# A nanobody on a cupin-domain protein: side chains at the binding surface

A strand glutamate is the most distinctive feature of this site. It carries a negative charge beside a valine and a proline, and the nanobody's second binding loop, CDR2, gathers around it. The target is a cupin domain-containing protein from the bacterium Endozoicomonas.

Target sequence: MSESTQSRVFSAGEAIAFWQPEPANGYVELRVSEHSAVASSRFETGIQVVAPGGFVREHQHNDQEELILVFEGEGVALLEGKEYPMCNGTTVYLVPHSRHKFTNTGEGPLKFFWVFMPKGLAEFFARIGRSKQPGDSAPDHFPRPASVKAVERETVFGD

Starting nanobody: QVQLQESGGGLVQAGGSLRLSCAASAADFEIGIMGWYRQAPGKERAAAAAAGRTTYYNAADSVKGRFTISRDNAKNTVYLQMNSLKPEDTAVYYCAADVLGEDDYLYWGQGTQVTVSS

Structure prediction before any mutation:
Amino acid sequence: MSESTQSRVFSAGEAIAFWQPEPANGYVELRVSEHSAVASSRFETGIQVVAPGGFVREHQHNDQEELILVFEGEGVALLEGKEYPMCNGTTVYLVPHSRHKFTNTGEGPLKFFWVFMPKGLAEFFARIGRSKQPGDSAPDHFPRPASVKAVERETVFGD
Amino acid sequence: QVQLQESGGGLVQAGGSLRLSCAASAADFEIGIMGWYRQAPGKERAAAAAAGRTTYYNAADSVKGRFTISRDNAKNTVYLQMNSLKPEDTAVYYCAADVLGEDDYLYWGQGTQVTVSS
Repeated sequence: MSESTQSRVFSAGEAIAFWQPEPANGYVELRVSEHSAVASSRFETGIQVVAPGGFVREHQHNDQEELILVFEGEGVALLEGKEYPMCNGTTVYLVPHSRHKFTNTGEGPLKFFWVFMPKGLAEFFARIGRSKQPGDSAPDHFPRPASVKAVERETVFGD
Repeated sequence: QVQLQESGGGLVQAGGSLRLSCAASAADFEIGIMGWYRQAPGKERAAAAAAGRTTYYNAADSVKGRFTISRDNAKNTVYLQMNSLKPEDTAVYYCAADVLGEDDYLYWGQGTQVTVSS
């Protein structure tokens, strides 16, 4: 078998992308992932853009570490009950079982790069979201699918 | 269920001040971040200020130094003191409250109009 993994550069908007449902709204781009041209056996990466007024609901992951680098916007991270500002340069490191929530408190989108180890987050975003093409207008906000709890259990979300 | 009651909007001349108030009623829910968002005609709703339960307090760059948010956790109430108002601050101001939990949601008030005349 001669399939090889190659180094890759992703330009803005180049990656596979999905509009996200309420409450985050906005979209994600999947960079290093089984859903893109380049995959790793060890981790996944992508970008999440949380719309104004949106948030990533409080949750935790039983088996994964996560790194987050904020590169645009303003928000607040609730991490194990404590509040931390999110702004350009803020880095969040999450160990398994750490409950966390990210709220967009800024005037524009909150944007962060994420690394997820081991993988499985990309599948979640793809299953709950809607395919996004470059240049598309944002859809009206839409609800999470009725199956969302099953998708969470089947991917990377803990209790 | 969560209900938000806003008050304090109105008409004011440039350079003036207003104080907005918003009380959240939240039986059986823990309220996280509370804040004020504003929407001018033809524009998207955008954050003006937000207050966490403990240490997080922020005002948007466009109003920093002029708007101050404060919070009374015992009453689940936030206040927005708006000083040195400018015509650009004219908008509907919405209170927002974040509900904590596995299926938590952001709740919005009905809005209160602030109009700043030159």

Residues are counted sequentially along each chain, not by an antibody scheme. The glutamate is target Glu83, and its neighbors are Val76, Pro85 and Thr105. In the starting design, binder residues Arg53, Thr54 and Tyr56 all hydrogen-bond to Glu83 through their backbones. Ile33 in CDR1 rests on Val76, while in CDR3 Asp98 forms a salt bridge with target Lys101 and Leu106 covers target Phe55. Both the structures and the effects described here are computed, the effects being scored at the modelled interface; none of it has been measured.

## Asp104Arg

Asp104 lies in CDR3 and only grazes target Phe55 and Arg57. The mutation replaces a short acid with a long base. What it does to predicted binding, relative to the working design, is essentially nothing, so the starting design stays in place. Arg104 skims Pro23 and Phe55. Elsewhere Tyr56 gains contact with Gly75, while Tyr37 loses its hydrogen bond to the backbone of Asn104, Ala46 leaves Glu107 and Ala47 leaves Thr105. The likely reason for the small effect is that neither side chain engages the target much.

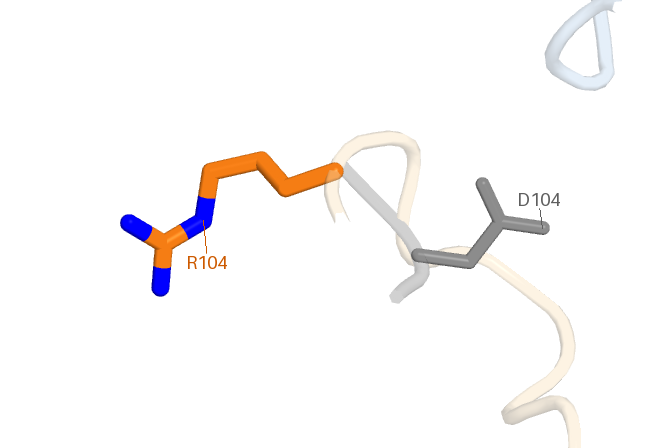
Close-up of Asp104Arg, with the old side chain in gray and the new one in orange, the old binder laid onto the new pose; no target residue (these would be blue) is close enough to be drawn. Each close-up shows one of several predicted models, with close polar atoms joined by dashes; some don't hold up in repeat predictions, and the text doesn't count them.

## Ala50Gln

Ala50, in CDR2, sits against target Thr105. The mutation puts a longer, polar side chain there. For the binder carrying Ala50Gln, association with the target is predicted to be strongly disfavored relative to the working design, which is kept. The model gives no trustworthy placement for Gln50, so its contacts cannot be read. Size is a plausible culprit: a spot that suits a methyl group may not admit glutamine.

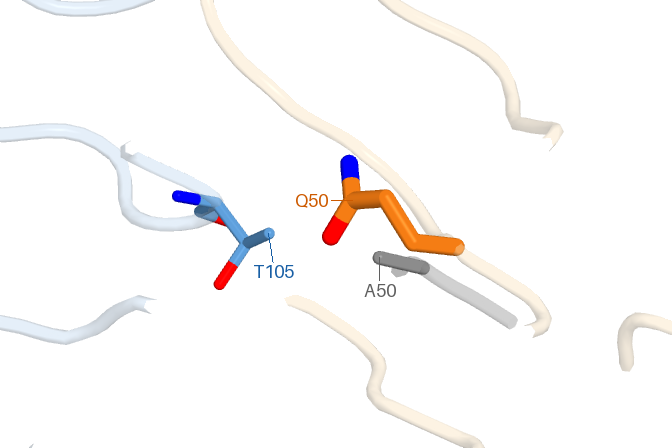
Close-up of Ala50Gln beside target Thr105.

## Tyr56Leu

Tyr56 is the busiest residue of CDR2. Its side chain lies against target Val76, Glu83, Pro85 and Thr105 and hydrogen-bonds to Thr105, while its backbone hydrogen-bonds to Glu83. Leucine keeps the greasy character but has neither ring nor hydroxyl. The mutant is likely a much looser binder than the working design, by prediction, and is dropped. Its modelled position is too uncertain to list contacts. The loss probably reflects what leucine lacks: an aromatic face and a polar tip.

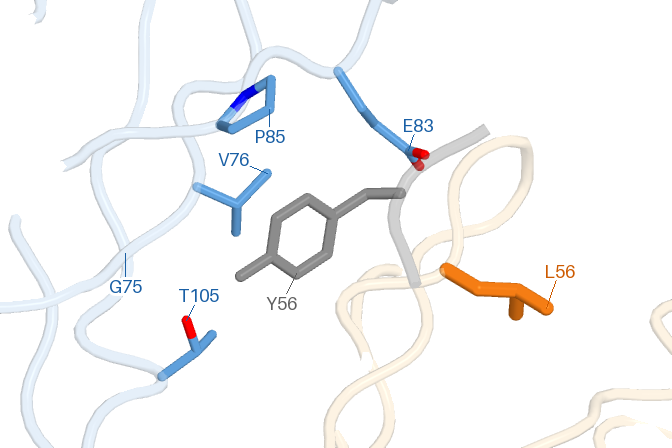
Close-up of Tyr56Leu, the mutant laid onto the earlier design's pose, with target Gly75, Val76, Glu83, Pro85 and Thr105.

## Gly52Val

Gly52 lies in CDR2, just within reach of target Glu83. Valine adds a branched, nonpolar side chain where there was none. With Gly52Val, the binder is predicted to hold the target far less firmly, and the working design is unchanged. No reliable arrangement emerges for Val52. One reasonable inference is that this tight part of the loop has no room for a side chain.

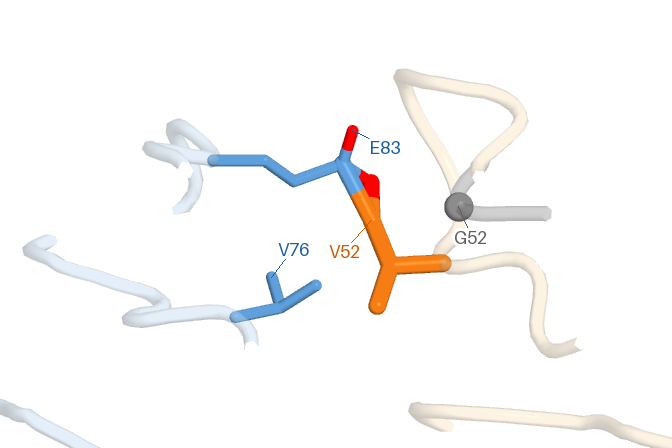
Close-up of Gly52Val near target Val76 and Glu83.

## Tyr56Thr

Here the same tyrosine, with its contacts to Val76, Glu83, Pro85 and Thr105, becomes threonine, which keeps a hydroxyl but is much smaller and has no ring. Predicted binding comes out much weaker than for the working design, which again stays. Thr56 cannot be placed with confidence. A hydroxyl alone seems not to be enough; the aromatic bulk probably matters too.

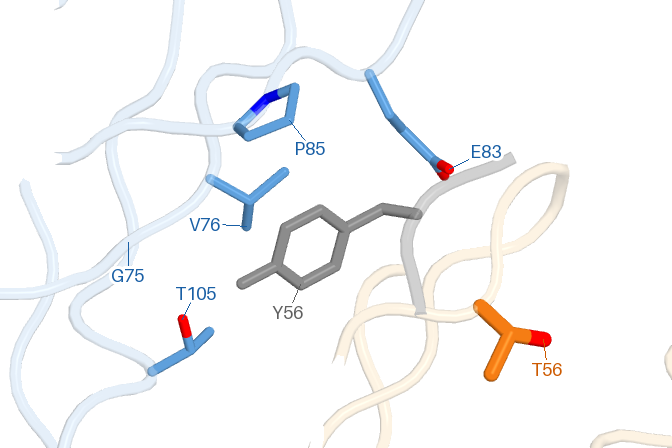
Close-up of Tyr56Thr, the mutant laid onto the earlier design's pose, with target Gly75, Val76, Glu83, Pro85 and Thr105.

## Val99Trp

Val99, in CDR3, comes only marginally near target Lys101. Tryptophan offers a far larger aromatic surface. What this mutation does to predicted binding, relative to the working design, is essentially nothing, and it is not carried forward. Trp99 finds no lasting partner on the target, so its extra surface is probably not used in binding.

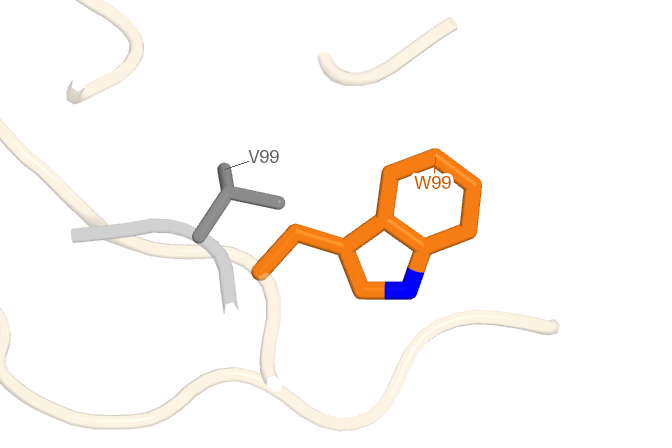
Close-up of Val99Trp, with no target residue close enough to be drawn.

## Arg53Lys

Arg53, in CDR2, hydrogen-bonds to target Glu83 through its backbone, not its charged side chain. Lysine keeps the positive charge. For the binder carrying Arg53Lys, the association is predicted to be on par with the working design, which remains the reference. Lys53 makes the same backbone hydrogen bond to Glu83, which is likely why the exchange costs nothing.

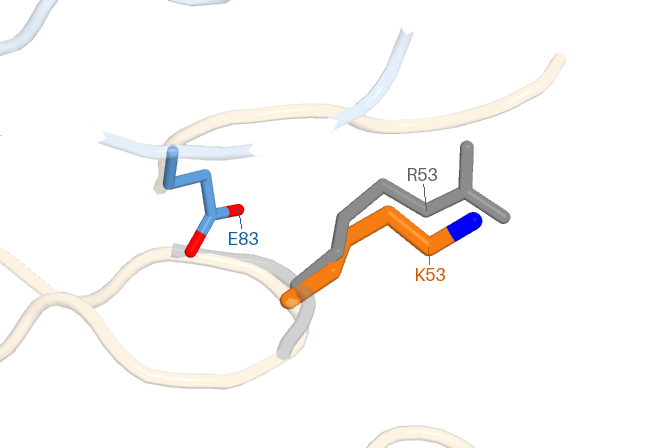
Close-up of Arg53Lys beside target Glu83.

## Ile33Leu

Ile33, in CDR1, rests on target Val76. Leucine has the same number of carbons but branches at a different point. The mutant is likely a tighter binder than the working design, by prediction, and Leu33 is carried forward. Leu33 touches both Val76 and Thr103, and the side chain of Tyr56 gains a hydrogen bond to the backbone of Gly75. Against that, Tyr37 loses its hydrogen bond to the backbone of Asn104 and Ala47 loses Gly106. The wider nonpolar contact of Leu33 is a likely contributor.

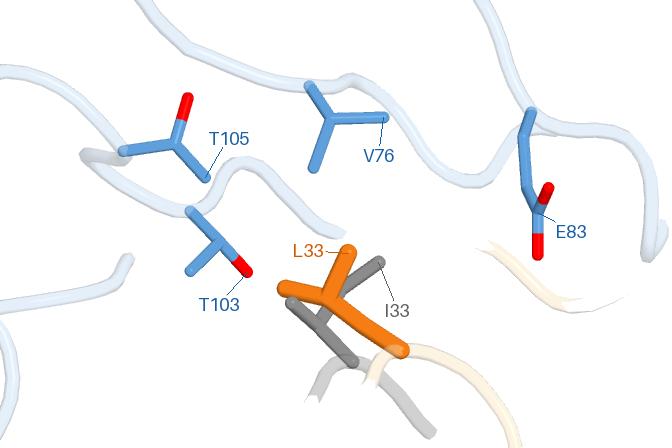
Close-up of Ile33Leu with target Val76, Glu83, Thr103 and Thr105.

## Asp103Glu

Asp103, in CDR3, now passes close to target Arg57, Glu58 and Arg99 without settling on any of them. Glutamate keeps the charge and adds one carbon. With Asp103Glu, the binder is predicted to hold the target just as firmly, and the Leu33 design continues. Glu103 has no stable contact. Since the aspartate was only loosely engaged, there was probably little to lose.

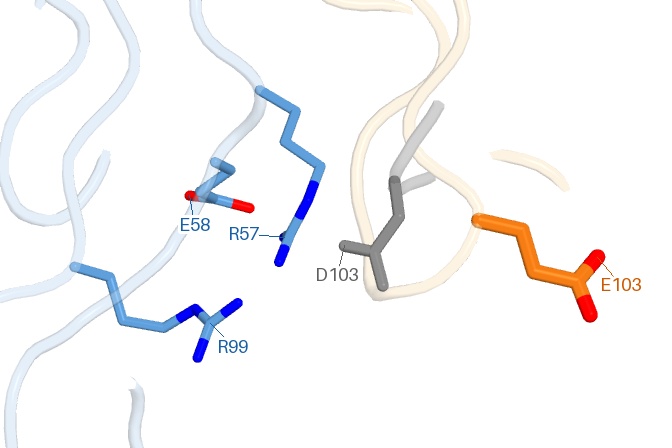
Close-up of Asp103Glu with target Arg57, Glu58 and Arg99.

## Tyr56Trp

In the Leu33 design, the Tyr56 side chain lies on target Val76 and Pro85 and hydrogen-bonds to Thr105 and to the backbone of Gly75. Tryptophan is aromatic too, but larger and without the hydroxyl. Predicted binding comes out much weaker than for the working design, and the mutation is set aside. Trp56 still covers Val76 and Pro85 but makes neither hydrogen bond. New contacts appear elsewhere: Leu33 to Glu83 through its backbone, Tyr37 to the backbone of Asn104, and Ala47 against Gly106. They evidently do not compensate in the model, and the missing hydroxyl is a likely part of the cost.

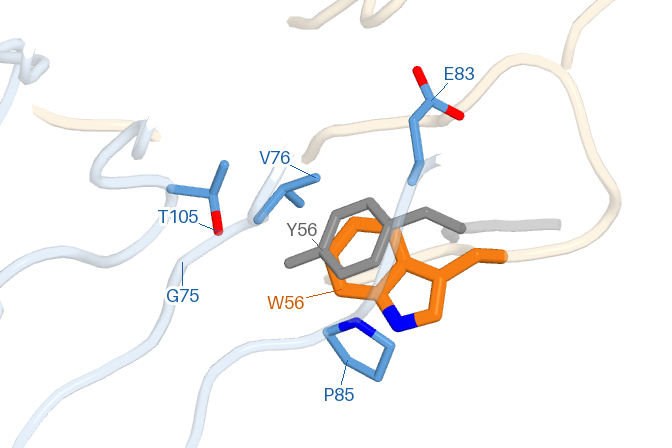
Close-up of Tyr56Trp with target Gly75, Val76, Glu83, Pro85 and Thr105.

## Gly52Leu

Gly52 still sits at the margin of target Glu83, and leucine is a second nonpolar side chain tried there, longer than valine. What it does to predicted binding, relative to the working design, is reduce it by a large margin, so glycine stays. Leu52 has no dependable position in the model. As with valine, the likeliest explanation is a lack of space for any sizeable side chain.

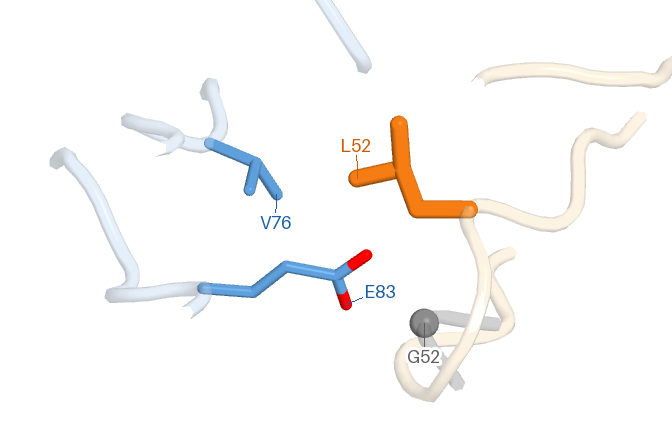
Close-up of Gly52Leu near target Val76 and Glu83.

## Tyr105Ser

Tyr105, in CDR3, only brushes target Phe55 and Lys101. Serine removes the ring and leaves a small polar group. For the binder carrying Tyr105Ser, the association is predicted to be favored over the working design, and Ser105 joins Leu33 in the new one. Ser105 itself makes just a glancing approach to Phe55. The contacts do not explain the gain; they show only that the tyrosine was contributing little direct contact.

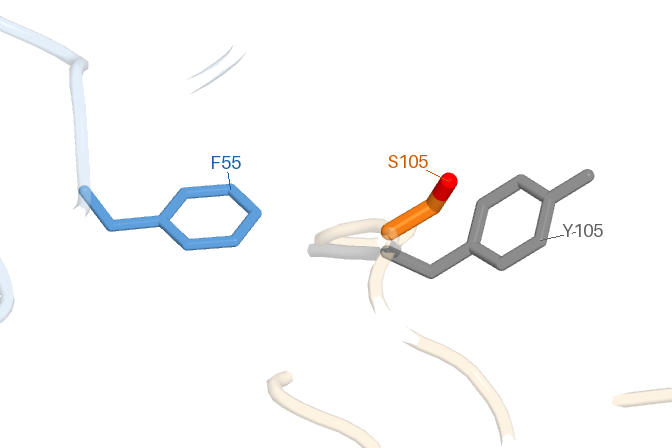
Close-up of Tyr105Ser near target Phe55.

## Thr54Ile

Thr54, in CDR2, hydrogen-bonds to target Glu83 through both its backbone and its side chain. Isoleucine is nonpolar and has no hydroxyl. The mutant is likely a looser binder than the working design, by prediction, and is not kept. Ile54 merely skirts Glu83, with both hydrogen bonds gone. A greasy side chain is probably a poor partner for a charged carboxylate.

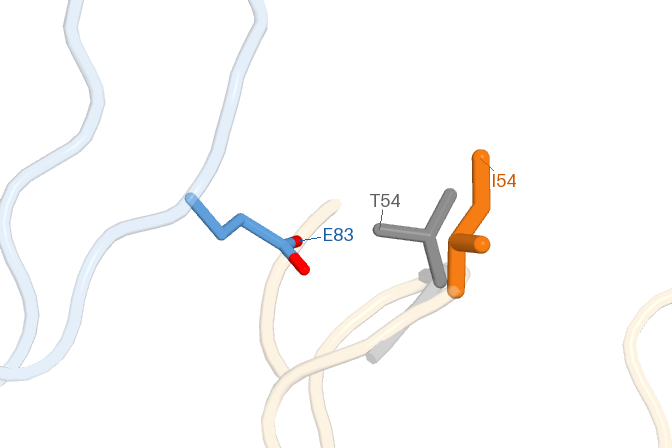
Close-up of Thr54Ile beside target Glu83.

## Tyr56Trp, on the Leu33 + Ser105 design

The same exchange is made in the current background, where the Tyr56 side chain lies on target Val76 and Pro85 and hydrogen-bonds to Thr105. With Trp56, the binder is predicted to hold the target far less firmly, and tyrosine remains. This time tryptophan keeps no lasting contact at all. The result again suggests that aromaticity without the tyrosine hydroxyl is not sufficient here.

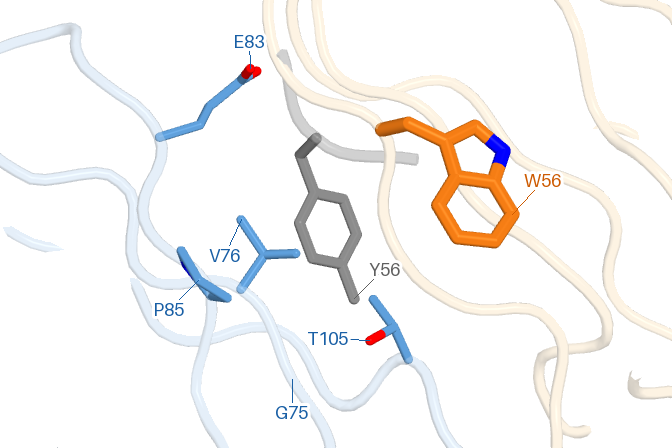
Close-up of Tyr56Trp in the Leu33 + Ser105 design, with target Gly75, Val76, Glu83, Pro85 and Thr105.

## Glu102Asp

Glu102, in CDR3, has no stable contact with the target. Aspartate is one carbon shorter with the same charge. Predicted binding comes out about equal to that of the working design, which is retained. Asp102 is equally unengaged, so a neutral result is unsurprising.

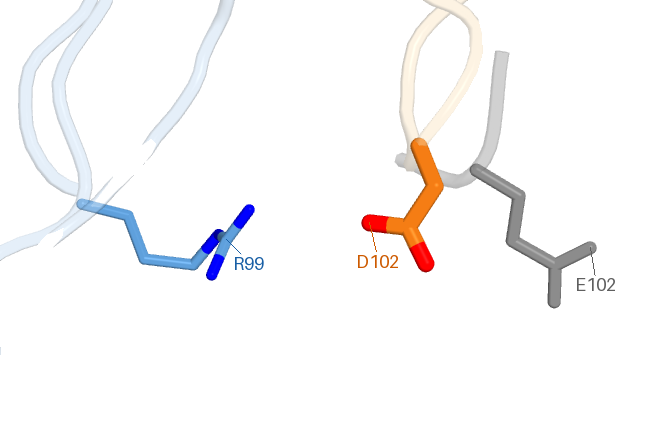
Close-up of Glu102Asp near target Arg99.

## Val99Ala

Val99, now without a steady target contact, is trimmed to alanine. What this does to predicted binding, relative to the working design, is essentially nothing, and valine stays. Ala99 is just as detached, which fits a position where side-chain size matters little.

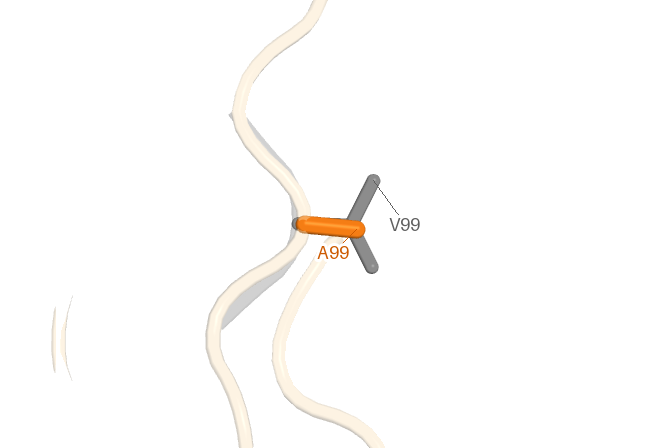
Close-up of Val99Ala, with no target residue close enough to be drawn.

## Leu33Tyr

Leu33 rests on target Val76 and Thr103. Tyrosine brings a ring and a hydroxyl to this CDR1 position. For the binder carrying Leu33Tyr, the association is predicted to be strongly disfavored relative to the working design, so leucine stays. Yet Tyr33 touches Val76, Thr103 and Thr105, and Ala47 gains contacts with Gly106, including a backbone hydrogen bond. The one listed loss is the hydrogen bond from Asn58 to Glu74. These contacts do not account for so large a drop, though the added bulk may strain the fit.

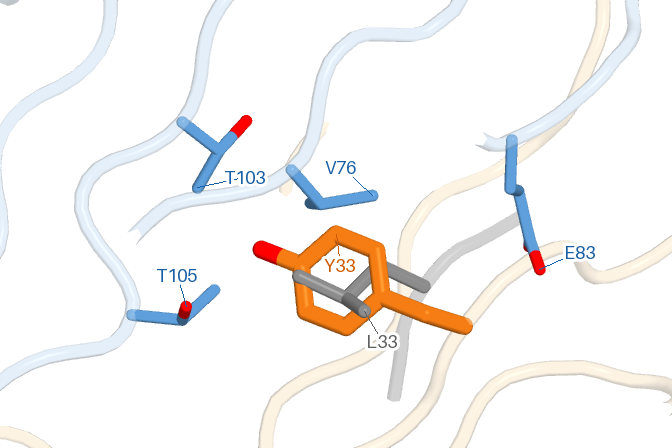
Close-up of Leu33Tyr with target Val76, Glu83, Thr103 and Thr105.

## The final design

The best design carries Ile33Leu + Tyr105Ser, and its predicted binding is far better than that of the start. Its interface is modelled with confidence and includes a salt bridge between Asp104 and target Arg144.

Final nanobody: QVQLQESGGGLVQAGGSLRLSCAASAADFEIGLMGWYRQAPGKERAAAAAAGRTTYYNAADSVKGRFTISRDNAKNTVYLQMNSLKPEDTAVYYCAADVLGEDDSLYWGQGTQVTVSS

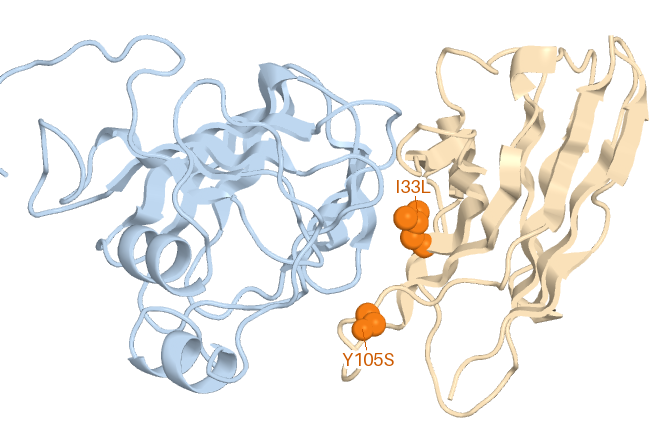
The whole final complex, with the target in pale blue, the binder in pale orange and the side chains that differ from the start as orange spheres.

## What this target wants from a binder

The predictions favor a CDR2 built closely around Glu83. Position 56 wants tyrosine: leucine, threonine and tryptophan each lack part of its combination of ring and hydroxyl, and all fall far behind. Position 54 wants a small polar side chain that can hydrogen-bond to Glu83, not a greasy one. Positions 50 and 52 call for alanine and glycine, and the larger side chains tried there are best avoided. Position 53 accepts lysine as well as arginine, since the backbone makes the contact.

In CDR1, position 33 wants a compact nonpolar side chain against Val76, with leucine predicted to be better than isoleucine and tyrosine much worse. More contacts do not guarantee a better prediction.

CDR3 is more forgiving. Positions 99, 102 and 103 tolerate the changes tried, and serine is favored over tyrosine at 105 for reasons the contacts leave open. Asp104 could be swapped for arginine in the starting design, but that was not retested once the salt bridge to Arg144 had appeared. Asp98 facing Lys101, Asn58 facing Glu74 and Ser62 facing Glu107 look chemically well matched, but no mutation tests them, so their importance remains an open question.